Side-chain changes in a minibinder against a Cellvibrionales PLAT domain-containing protein

The target is a PLAT domain-containing protein from Cellvibrionales.

Target sequence: MDKFLITSSSSNEQFIFSQRDGEFFRFEVVGEAIRATGKVSTYTDEFGIANLFTKVSELESTWDGAESWKSLEGEFEITLTCNSTGHVTIQVKLTQWNGGSEDWHIIVHLNTELGQLQKVAGEARAFFSA

Starting binder sequence: NVLDPPDASVLAAERGRDANGRHIFVIRLRSKEDGEEHVVQVRAEPGEALNEYILLRALVRFRKLRAQ

A model of the two together, with the target as the first chain:
């Protein structure tokens, strides 16, 4: 698919993965108060994000600790945590480093549920496999 | 163990500082496709020697520039 969307279970926040071109894709977060975007490289782990979601979806249960993926250059890090009642938090750190000139980063969280993870993993596989 | 990607040659690498004084390597790469050269910056720790991880990140930045 041309886009992979993760929609919050508790707000209008969305994580949007799009414009896949070889090792690159564009990530965007859209929320009520913030919108940010960045180009992300998947070198040398093209399926790492899809594999991350697949891994947690196949547990079919809660888990302890964090499961994460980080881009080689560090511009993108995605982390999945789960509490004991099956509430899943997806954290993204998106960093723009411009050689020290007007650099920025954001850390955003998106709420979802265990029951959504198989759907999300399937969509991630479709996006990163195309 | 020399990095030899299909799309670029590393021509030079030297230490430097970014605009905020953070340690970097300034790395010059040449495209194997058309011979065009690009200079990229890669963050480094103080005293960090040039290594494969730095070169891989330089390659990513090179590819990002060429994809613009």
């Amino acid at each position: 698919m041309d886009k992979f969307l993760i929609t919050s279970s508790s707000s209008n926040e969305q994580f949007i993965f799009s414009q896949r071109d070889g090792e690159f894709f564009r990530f965007e977060v859209v929320g009520e108060a913030i919108r940010a975007t960045g180009k992300v490289s998947t070198y040398t782990d093209e399926f790492g994000i899809a594999n991350l979601f697949t891994k947690v979806s196949e547990l079919e249960s809660t888990w302890d600790g964090a499961e994460s993926w980080k881009s080689l250059e560090g511009e993108f890090e995605i982390t999945l945590t789960c509490n004991s009642t099956g509430h899943v938090t997806i954290q993204v750190k998106l960093t723009q480093w411009n050689g020290g000139s007007e650099d920025w980063h954001i850390i955003v969280h998106l709420n979802t549920e265990l029951g959504q993870l198989q759907k999300v993993a399937g969509e991630a596989r479709a996006f990163f496999s195309a | 163990n020399v990095l030899d990607p299909p799309d670029a040659s590393v021509l030079a690498a030297e230490r430097g500082r970014d605009a905020n004084g953070r340690h970097i390597f300034v790395i010059r790469l040449r495209s194997k496709e058309d011979g065009e050269e690009h200079v990229v910056q890669v963050r480094a720790e103080p005293g960090e020697a040039l290594n494969e991880y730095i070169l891989l990140r330089a390659l990513v930045r090179f590819r990002k520039l060429r994809a613009q």

All structures and effects on binding described here are computed predictions, not measurements.

Candidate 1 makes three changes to the starting binder: Asp18His, Val60Asp and Arg63Ile. Originally, Asp18 hydrogen-bonds to target Trp97, Val60 rests on target Tyr43, and Arg63 forms a salt bridge with target Glu23 while touching target Phe24. Predicted affinity falls sharply, and no reliable binding arrangement emerges. Placing a carboxylate against an aromatic ring and removing a salt bridge are both plausible costs.

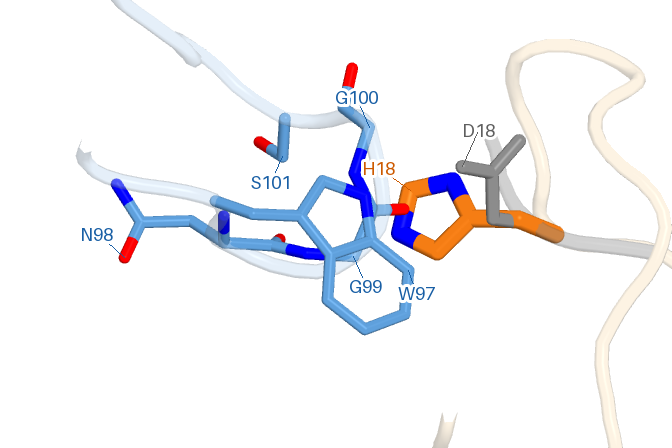
Asp18His is overlaid on the earlier pose near target Trp97 and Gly99, with the old side chain gray, the new one orange and target residues blue. In every panel, a dashed line is a polar contact in that particular model; some don't hold up in repeat predictions, and the text doesn't count them.

Candidate 2 introduces Asn20Arg and Arg43Leu into the starting binder, where Asn20 hydrogen-bonds to the backbone of target Gly100 and Arg43 lies against target Trp97. The pair is predicted to improve binding, making this the best design so far. Arg20 touches target Gly100 without the hydrogen bond, and Leu43 keeps the tryptophan contact. Leucine may offer the indole ring a better nonpolar partner, although either change could account for the gain.

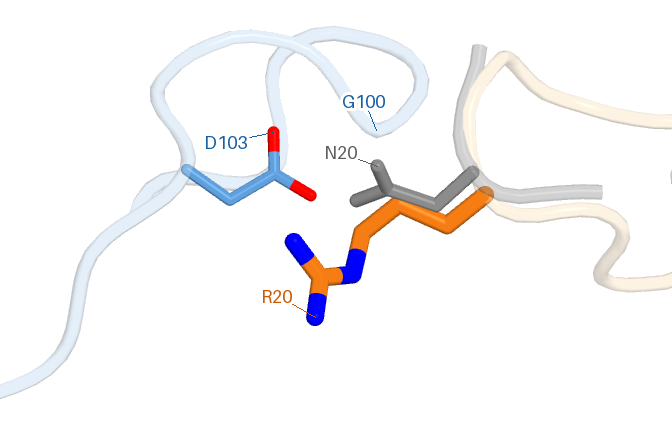
Asn20Arg is shown with target Gly100 and Asp103.

Candidate 3 adds Leu43Ile and Lys64Asp to candidate 2. Leu43 contacts target Trp97, while Lys64, on the binder's helix, pairs with target Glu73 and Glu75, touches target Phe24 and hydrogen-bonds to the backbone of target Lys39. Predicted binding is greatly reduced, and the binder cannot be placed with confidence. Repulsion between the new aspartate and the two glutamates is a likely contributor.

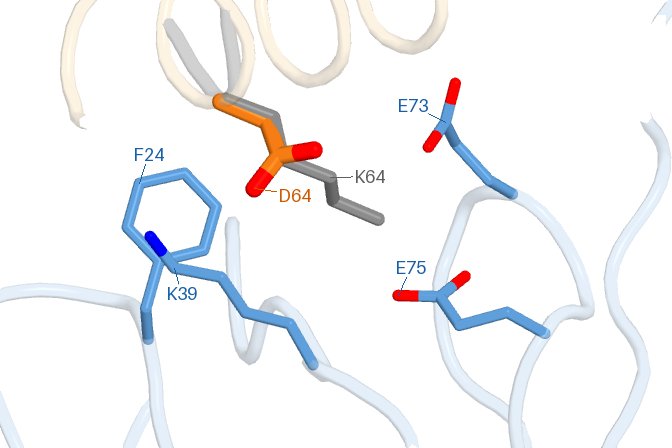
Lys64Asp is overlaid on the earlier pose among target Phe24, Lys39, Glu73 and Glu75.

Arg20His, Leu59Phe and Arg63Gln make up candidate 4. They replace the loop residue touching target Gly100, a helix residue resting on target Tyr43, and the salt-bridge partner of target Glu23. This candidate is predicted to bind far worse than candidate 2. Its contacts are uncertain, but the lost charge or crowding beside the tyrosine could be responsible.

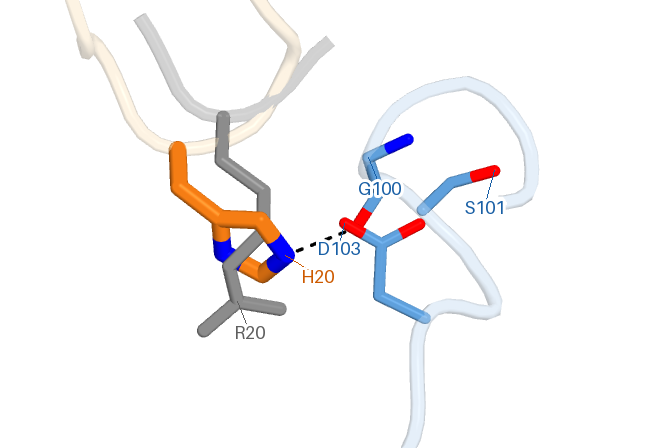
Arg20His is shown near target Gly100, Ser101 and Asp103.

Candidate 5 combines Val42Leu, Leu43Val and Arg61Gln. Val42 only grazes target Trp97, whereas Leu43 and Arg61 both lie against it, and Arg61 also forms a salt bridge with target Glu73. Predicted affinity falls steeply, leaving no well-defined complex. Shortening two of the side chains around the tryptophan, and neutralizing one, may leave this patch poorly supported.

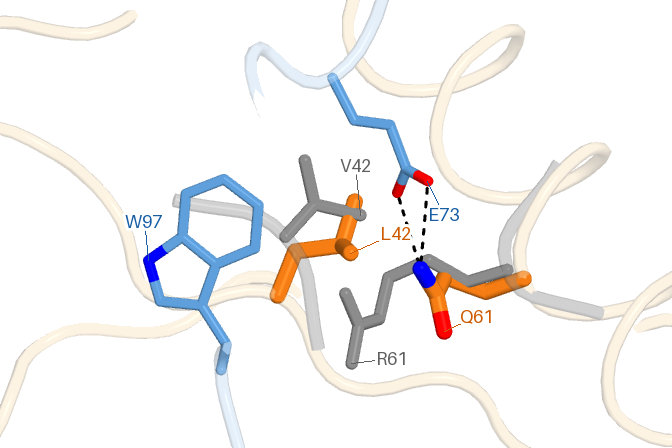
Arg61Gln and Val42Leu are shown with target Glu73 and Trp97.

Candidate 6 carries Ala19Phe, Arg22Ser and Arg63Lys. Ala19 shares a backbone hydrogen bond with target Gly99, and Arg22 and Arg63 pair with target Asp103 and Glu23, respectively. Predicted binding is essentially unchanged, so candidate 2 is retained. Phe19 preserves the backbone bond and reaches target Ser101, Ser22 loses the salt bridge, and Lys63 maintains its own. Lysine thus seems an adequate substitute at position 63, though gains and losses could be cancelling.

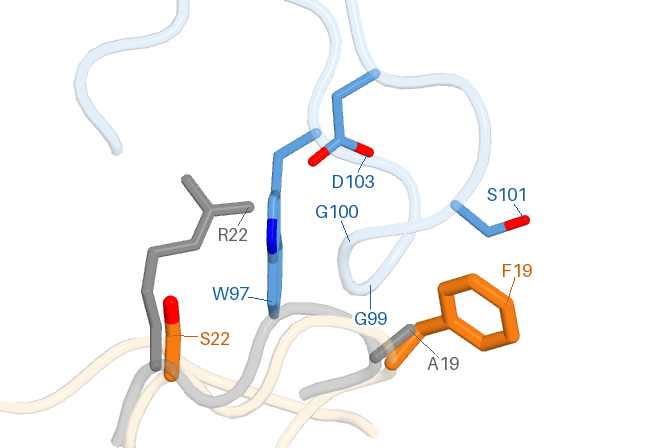
Ala19Phe and Arg22Ser are shown beside target Gly99, Gly100, Ser101 and Asp103.

In candidate 7, the helix receives Val60Leu, Arg63Gln and Ala67Leu. Val60 sits against target Tyr43 and Glu73, Arg63 pairs with target Glu23, and Ala67 just reaches target Lys39. The changes are predicted to impair binding severely, and no dependable pose results. Glutamine again removes a positive charge, and leucine may be too large for the space at position 60.

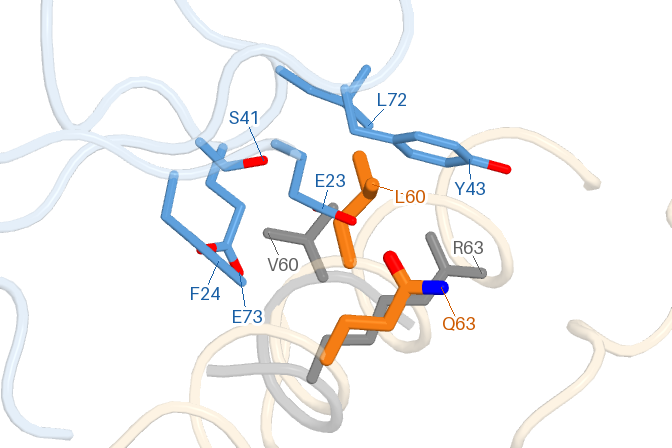
Val60Leu and Arg63Gln are overlaid on the earlier pose near target Glu23, Phe24, Tyr43 and Glu73.

Candidate 8 contains Asp18Ala and Lys64Leu, replacing the hydrogen-bond partner of target Trp97 and the lysine that bridges target Glu73 and Glu75. Predicted affinity falls. Ala18 makes only marginal contact, and Leu64 touches target Phe24, Ser41 and Glu75 without any of the lysine's polar bonds. Binder Arg57 gains a salt bridge to target Glu73, but binder Tyr53 loses a hydrogen bond. Nonpolar contact apparently does not make up for the missing polar interactions.

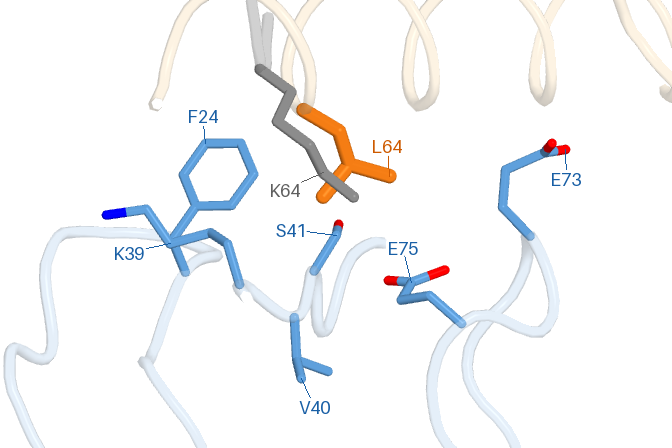
Lys64Leu is shown with target Phe24, Ser41, Glu73 and Glu75.

Candidate 9 brings together Leu43Met, Tyr53Asn and Arg63Gly. Leu43 touches target Trp97, Tyr53 rests on target Leu72 and hydrogen-bonds to its backbone, and Arg63 engages target Glu23 and Phe24. Predicted binding is much reduced, with the binder's placement unresolved. Glycine removes the side chain altogether and may also destabilize the helix, but its effect cannot be separated from the others.

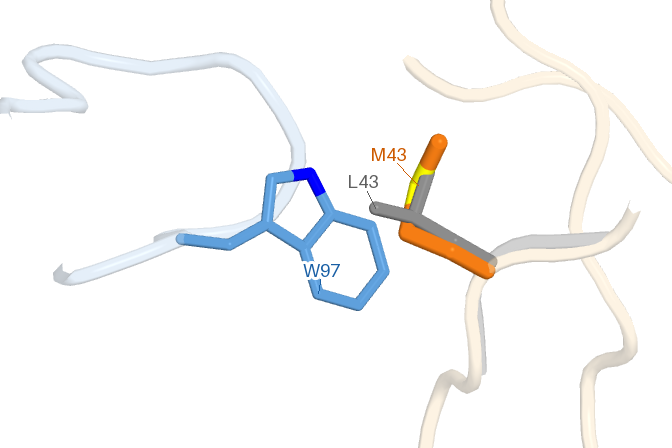
Leu43Met is overlaid on the earlier pose beside target Trp97.

Candidate 10 has Arg20Asn, Arg61Lys and Leu65Ala. Arg20 touches target Gly100, Arg61 contacts target Glu73 and Trp97, and Leu65 has no persistent partner on the target. It is predicted to bind worse than candidate 2. Asn20 recovers its hydrogen bond to the glycine backbone, Lys61 keeps the arginine's contacts and salt bridge, and Ala65 stays clear of the target. The contacts do not explain the decline.

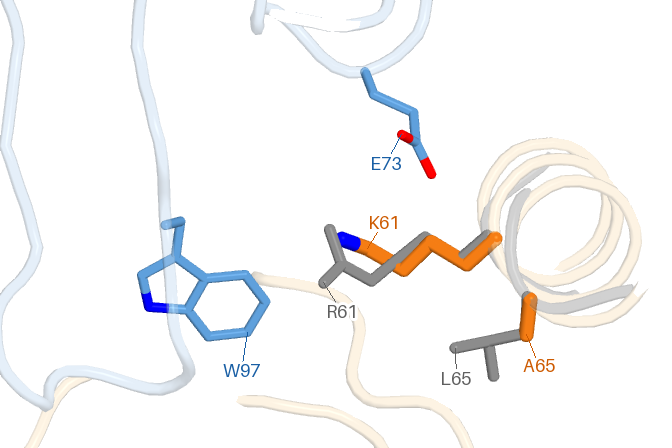
Arg61Lys and Leu65Ala are shown with target Glu73 and Trp97.

Candidate 11 repeats Arg20Asn and Arg61Lys alongside Leu43Gln, altering the contact with target Gly100 and two neighbours of target Trp97. Predicted binding is reduced relative to candidate 2. Asn20 regains its hydrogen bond and Lys61 pairs with target Glu73, but Gln43 scarcely reaches the tryptophan, and binder residues 18, 24 and 61 lose contact with it. This suggests that leucine helps hold the site around the ring together.

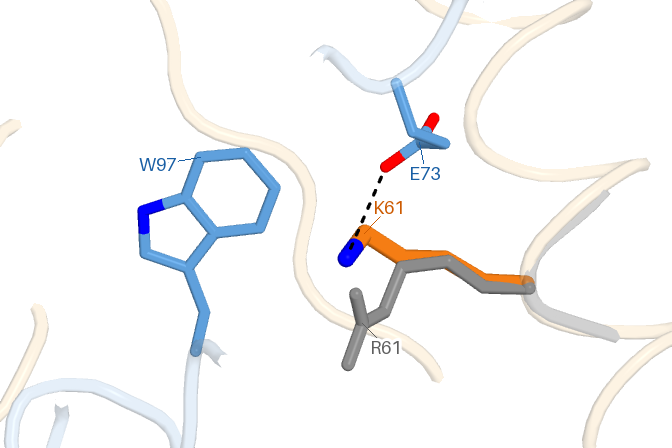
Arg61Lys is shown beside target Glu73 and Trp97.

Candidate 12 introduces Ala44Val, Tyr53Glu and Lys64Arg. Ala44 is a loop residue with no stable target contact, Tyr53 meets target Leu72, and Lys64 bridges target Glu73 and Glu75. Predicted affinity rises, and this replaces candidate 2 as the best design so far. Val44 stays off the interface, Glu53 touches the leucine but loses the hydrogen bond to its backbone, and Arg64 retains all of the lysine's interactions. The broader guanidinium group may span the two glutamates better, although no new contact accounts for the gain.

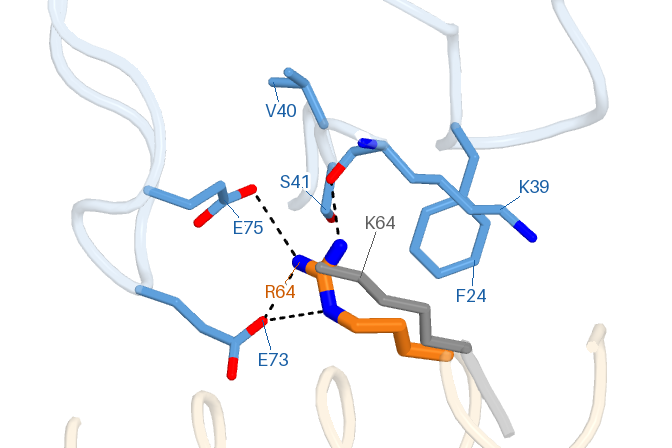
Lys64Arg is shown among target Phe24, Lys39, Glu73 and Glu75.

Candidate 13 applies Arg22Ile, Leu56Trp and Leu59Phe to candidate 12, in which Arg22 pairs with target Asp103 and both leucines rest on target Tyr43. The combination is predicted to impair binding greatly. Trp56 extends to target Thr44 and Leu72, but Ile22 and Phe59 make no lasting contact, and binder Asp18 loses its hydrogen bond to target Trp97. The larger rings may shift the binder, as new contacts from its Val2 also suggest.

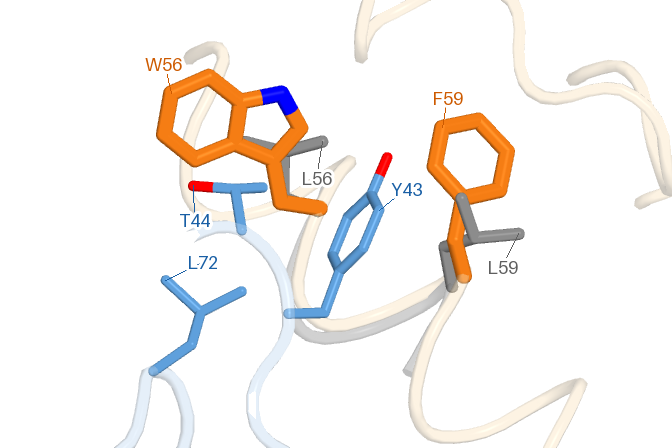
Leu56Trp and Leu59Phe are shown with target Tyr43, Thr44 and Leu72.

Ala19Leu, Arg22Ile and Arg57Leu define candidate 14. Beforehand, Ala19 bonds to the backbone of target Gly99, Arg22 pairs with target Asp103, and Arg57 lies along target Leu72 and Glu73. Predicted affinity falls far below that of candidate 12. Leu57 keeps both neighbours, but Leu19 and Ile22 disengage, and binder Asp18 no longer bonds to target Trp97. Since candidate 6 tolerates losing Arg22, the cause is probably a wider release of the target loop than that salt bridge alone.

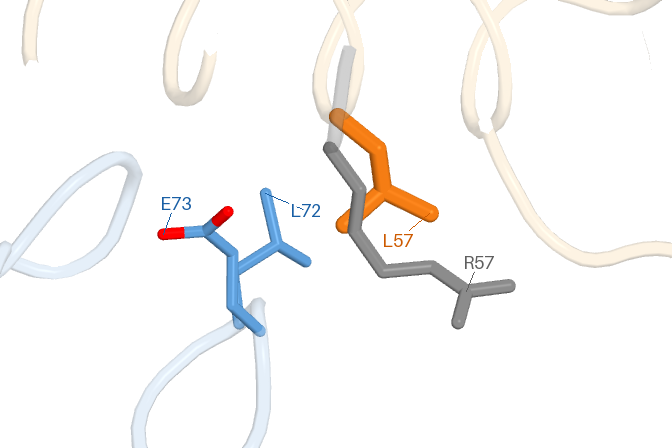
Arg57Leu is shown against target Leu72 and Glu73.

Candidate 15 carries Ile24Val, Gln41Arg and Ala67Ser. Ile24 and Gln41 contact target Trp97 from two binder strands, and Ala67 brushes target Lys39. It is predicted to bind better than candidate 12 and becomes the best design so far. Val24 and Arg41 both keep the tryptophan contact, and Ser67 adds a hydrogen bond to the lysine. That bond may help, as might a cation–π interaction between Arg41 and the indole, but neither is tested alone.

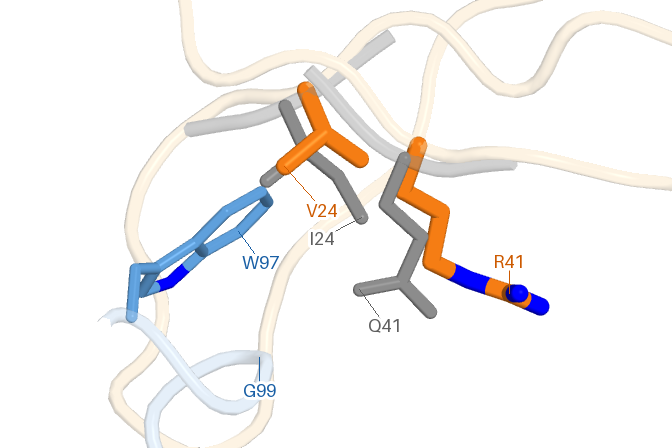
Gln41Arg and Ile24Val are shown with target Trp97 and Gly99.

Candidate 16 modifies candidate 15 with Val44Ala, Glu53Thr and Leu59Ile. Val44 has no regular target partner, Glu53 touches target Leu72, and Leu59 touches target Tyr43. Predicted binding is about the same, and the changes are not carried forward. Ala44 remains off the interface, Thr53 makes only glancing contact, and Ile59 no longer holds the tyrosine, suggesting that these particular contacts contribute little.

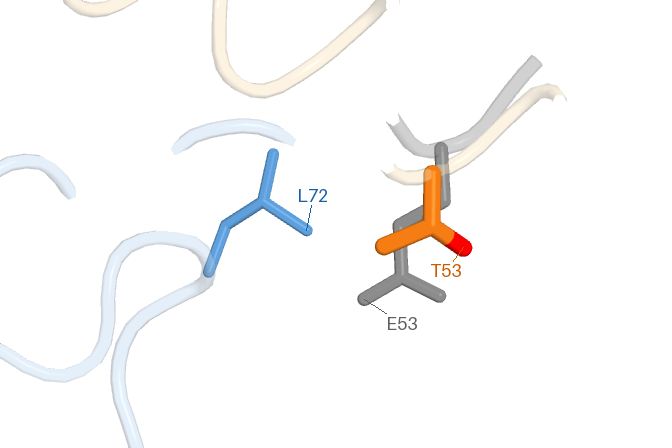
Glu53Thr is shown beside target Leu72.

Candidate 17 pairs Leu43Phe with Arg63Asn, replacing a neighbour of target Trp97 and the salt-bridge partner of target Glu23. Predicted binding is strongly reduced. Phe43 still meets the tryptophan, but binder Asp18 loses its hold on it. Asn63 keeps the contact with target Phe24 while offering the glutamate only a neutral hydrogen bond. Crowding by the phenyl ring and weaker charge pairing may both contribute.

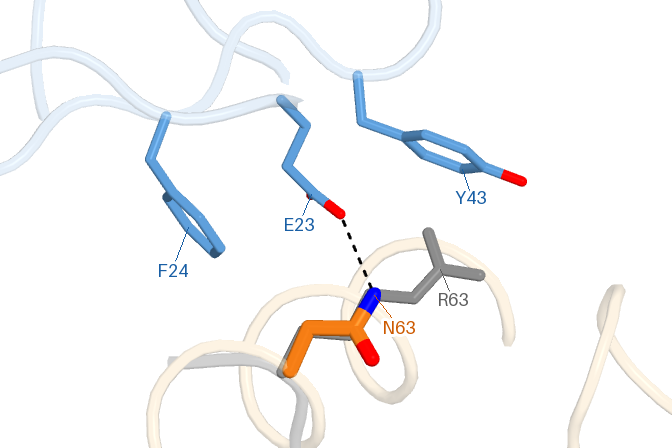
Arg63Asn is shown with target Glu23, Phe24 and Tyr43.

In candidate 18, the changes are Val24Ile, Arg41Lys and Arg64Gln. Val24 and Arg41 contact target Trp97, while Arg64 bonds to target Glu73, Glu75 and the backbone of target Lys39. A large fall in predicted affinity follows. Ile24 and Lys41 stay on the tryptophan, but Gln64 keeps only the contact with target Phe24. Loss of the polar network is the likeliest cause, despite a new salt bridge between binder Arg57 and target Glu73.

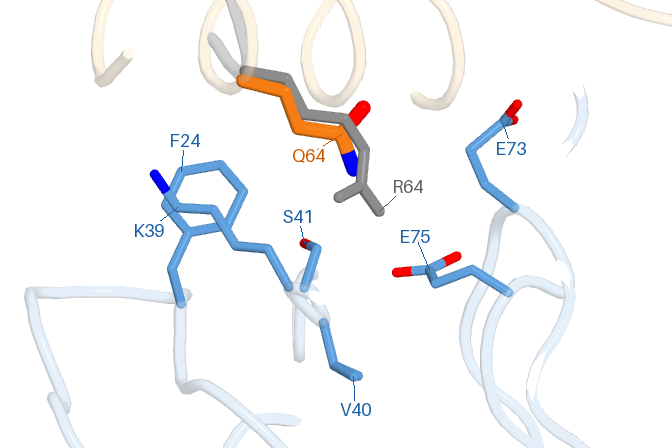
Arg64Gln is shown among target Phe24, Lys39, Glu73 and Glu75.

Candidate 19 combines Val42Met, Arg61Tyr and Ser67Asp. Val42 skims target Trp97, Arg61 lies against that ring and target Glu73, and Ser67 hydrogen-bonds to target Lys39. It is predicted to bind much worse than candidate 15. Asp67 forms a salt bridge with the lysine but sits near the like-charged target Asp21, and binder Met42, Tyr61 and Asp18 all lack contact with the tryptophan. Disruption around that ring, perhaps with added repulsion, probably outweighs the new charge pair.

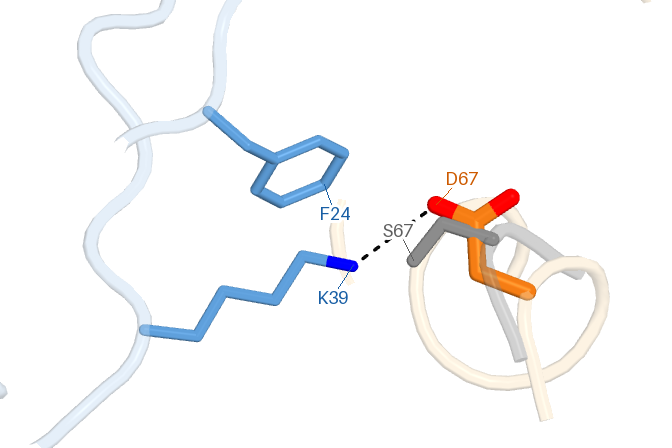
Ser67Asp is shown with target Phe24 and Lys39.

Candidate 15 is the best design overall, with a confidently modelled interface and far better predicted binding than the starting binder. It carries Asn20Arg, Ile24Val, Gln41Arg, Arg43Leu, Ala44Val, Tyr53Glu, Lys64Arg and Ala67Ser.

Final binder sequence: NVLDPPDASVLAAERGRDARGRHVFVIRLRSKEDGEEHVVRVLVEPGEALNEEILLRALVRFRRLRSQ

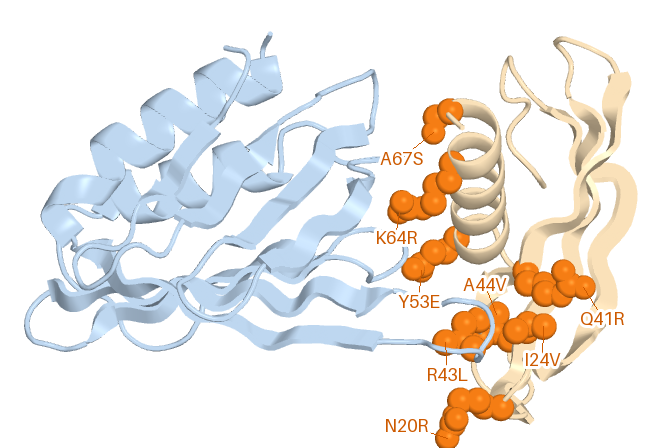
The final complex is shown with the target pale blue, the binder pale orange and the side chains that differ from the start as orange spheres.

Because every candidate combines changes, preferences at single positions are inferences. The predictions favor surrounding target Trp97 with modest aliphatic side chains at binder positions 24 and 43, arginines at 41 and 61, and a hydrogen-bonding aspartate at 18. Loss of that hydrogen bond repeatedly accompanies weaker predicted binding, as does every replacement of Leu43 or Arg61, even a conservative one. Nearby, the backbone bond from binder position 19 to target Gly99 appears worth preserving, whereas the salt bridge from Arg22 can be spared in at least one setting.

Along the binder's helix, the predictions favor long, positively charged side chains facing the target's glutamates: arginine or lysine at 63 for target Glu23, and the same at 64, perhaps preferably arginine, for target Glu73 and Glu75. Leu56 and Val60 provide compact nonpolar cover for target Tyr43, a small neutral serine at 67 suits target Lys39, and positions 53 and 59 allow some variation. The predictions argue against removing the positive charge at 61, 63 or 64, placing bulkier or acidic residues against target Tyr43, and gaining new contacts at the expense of those around target Trp97.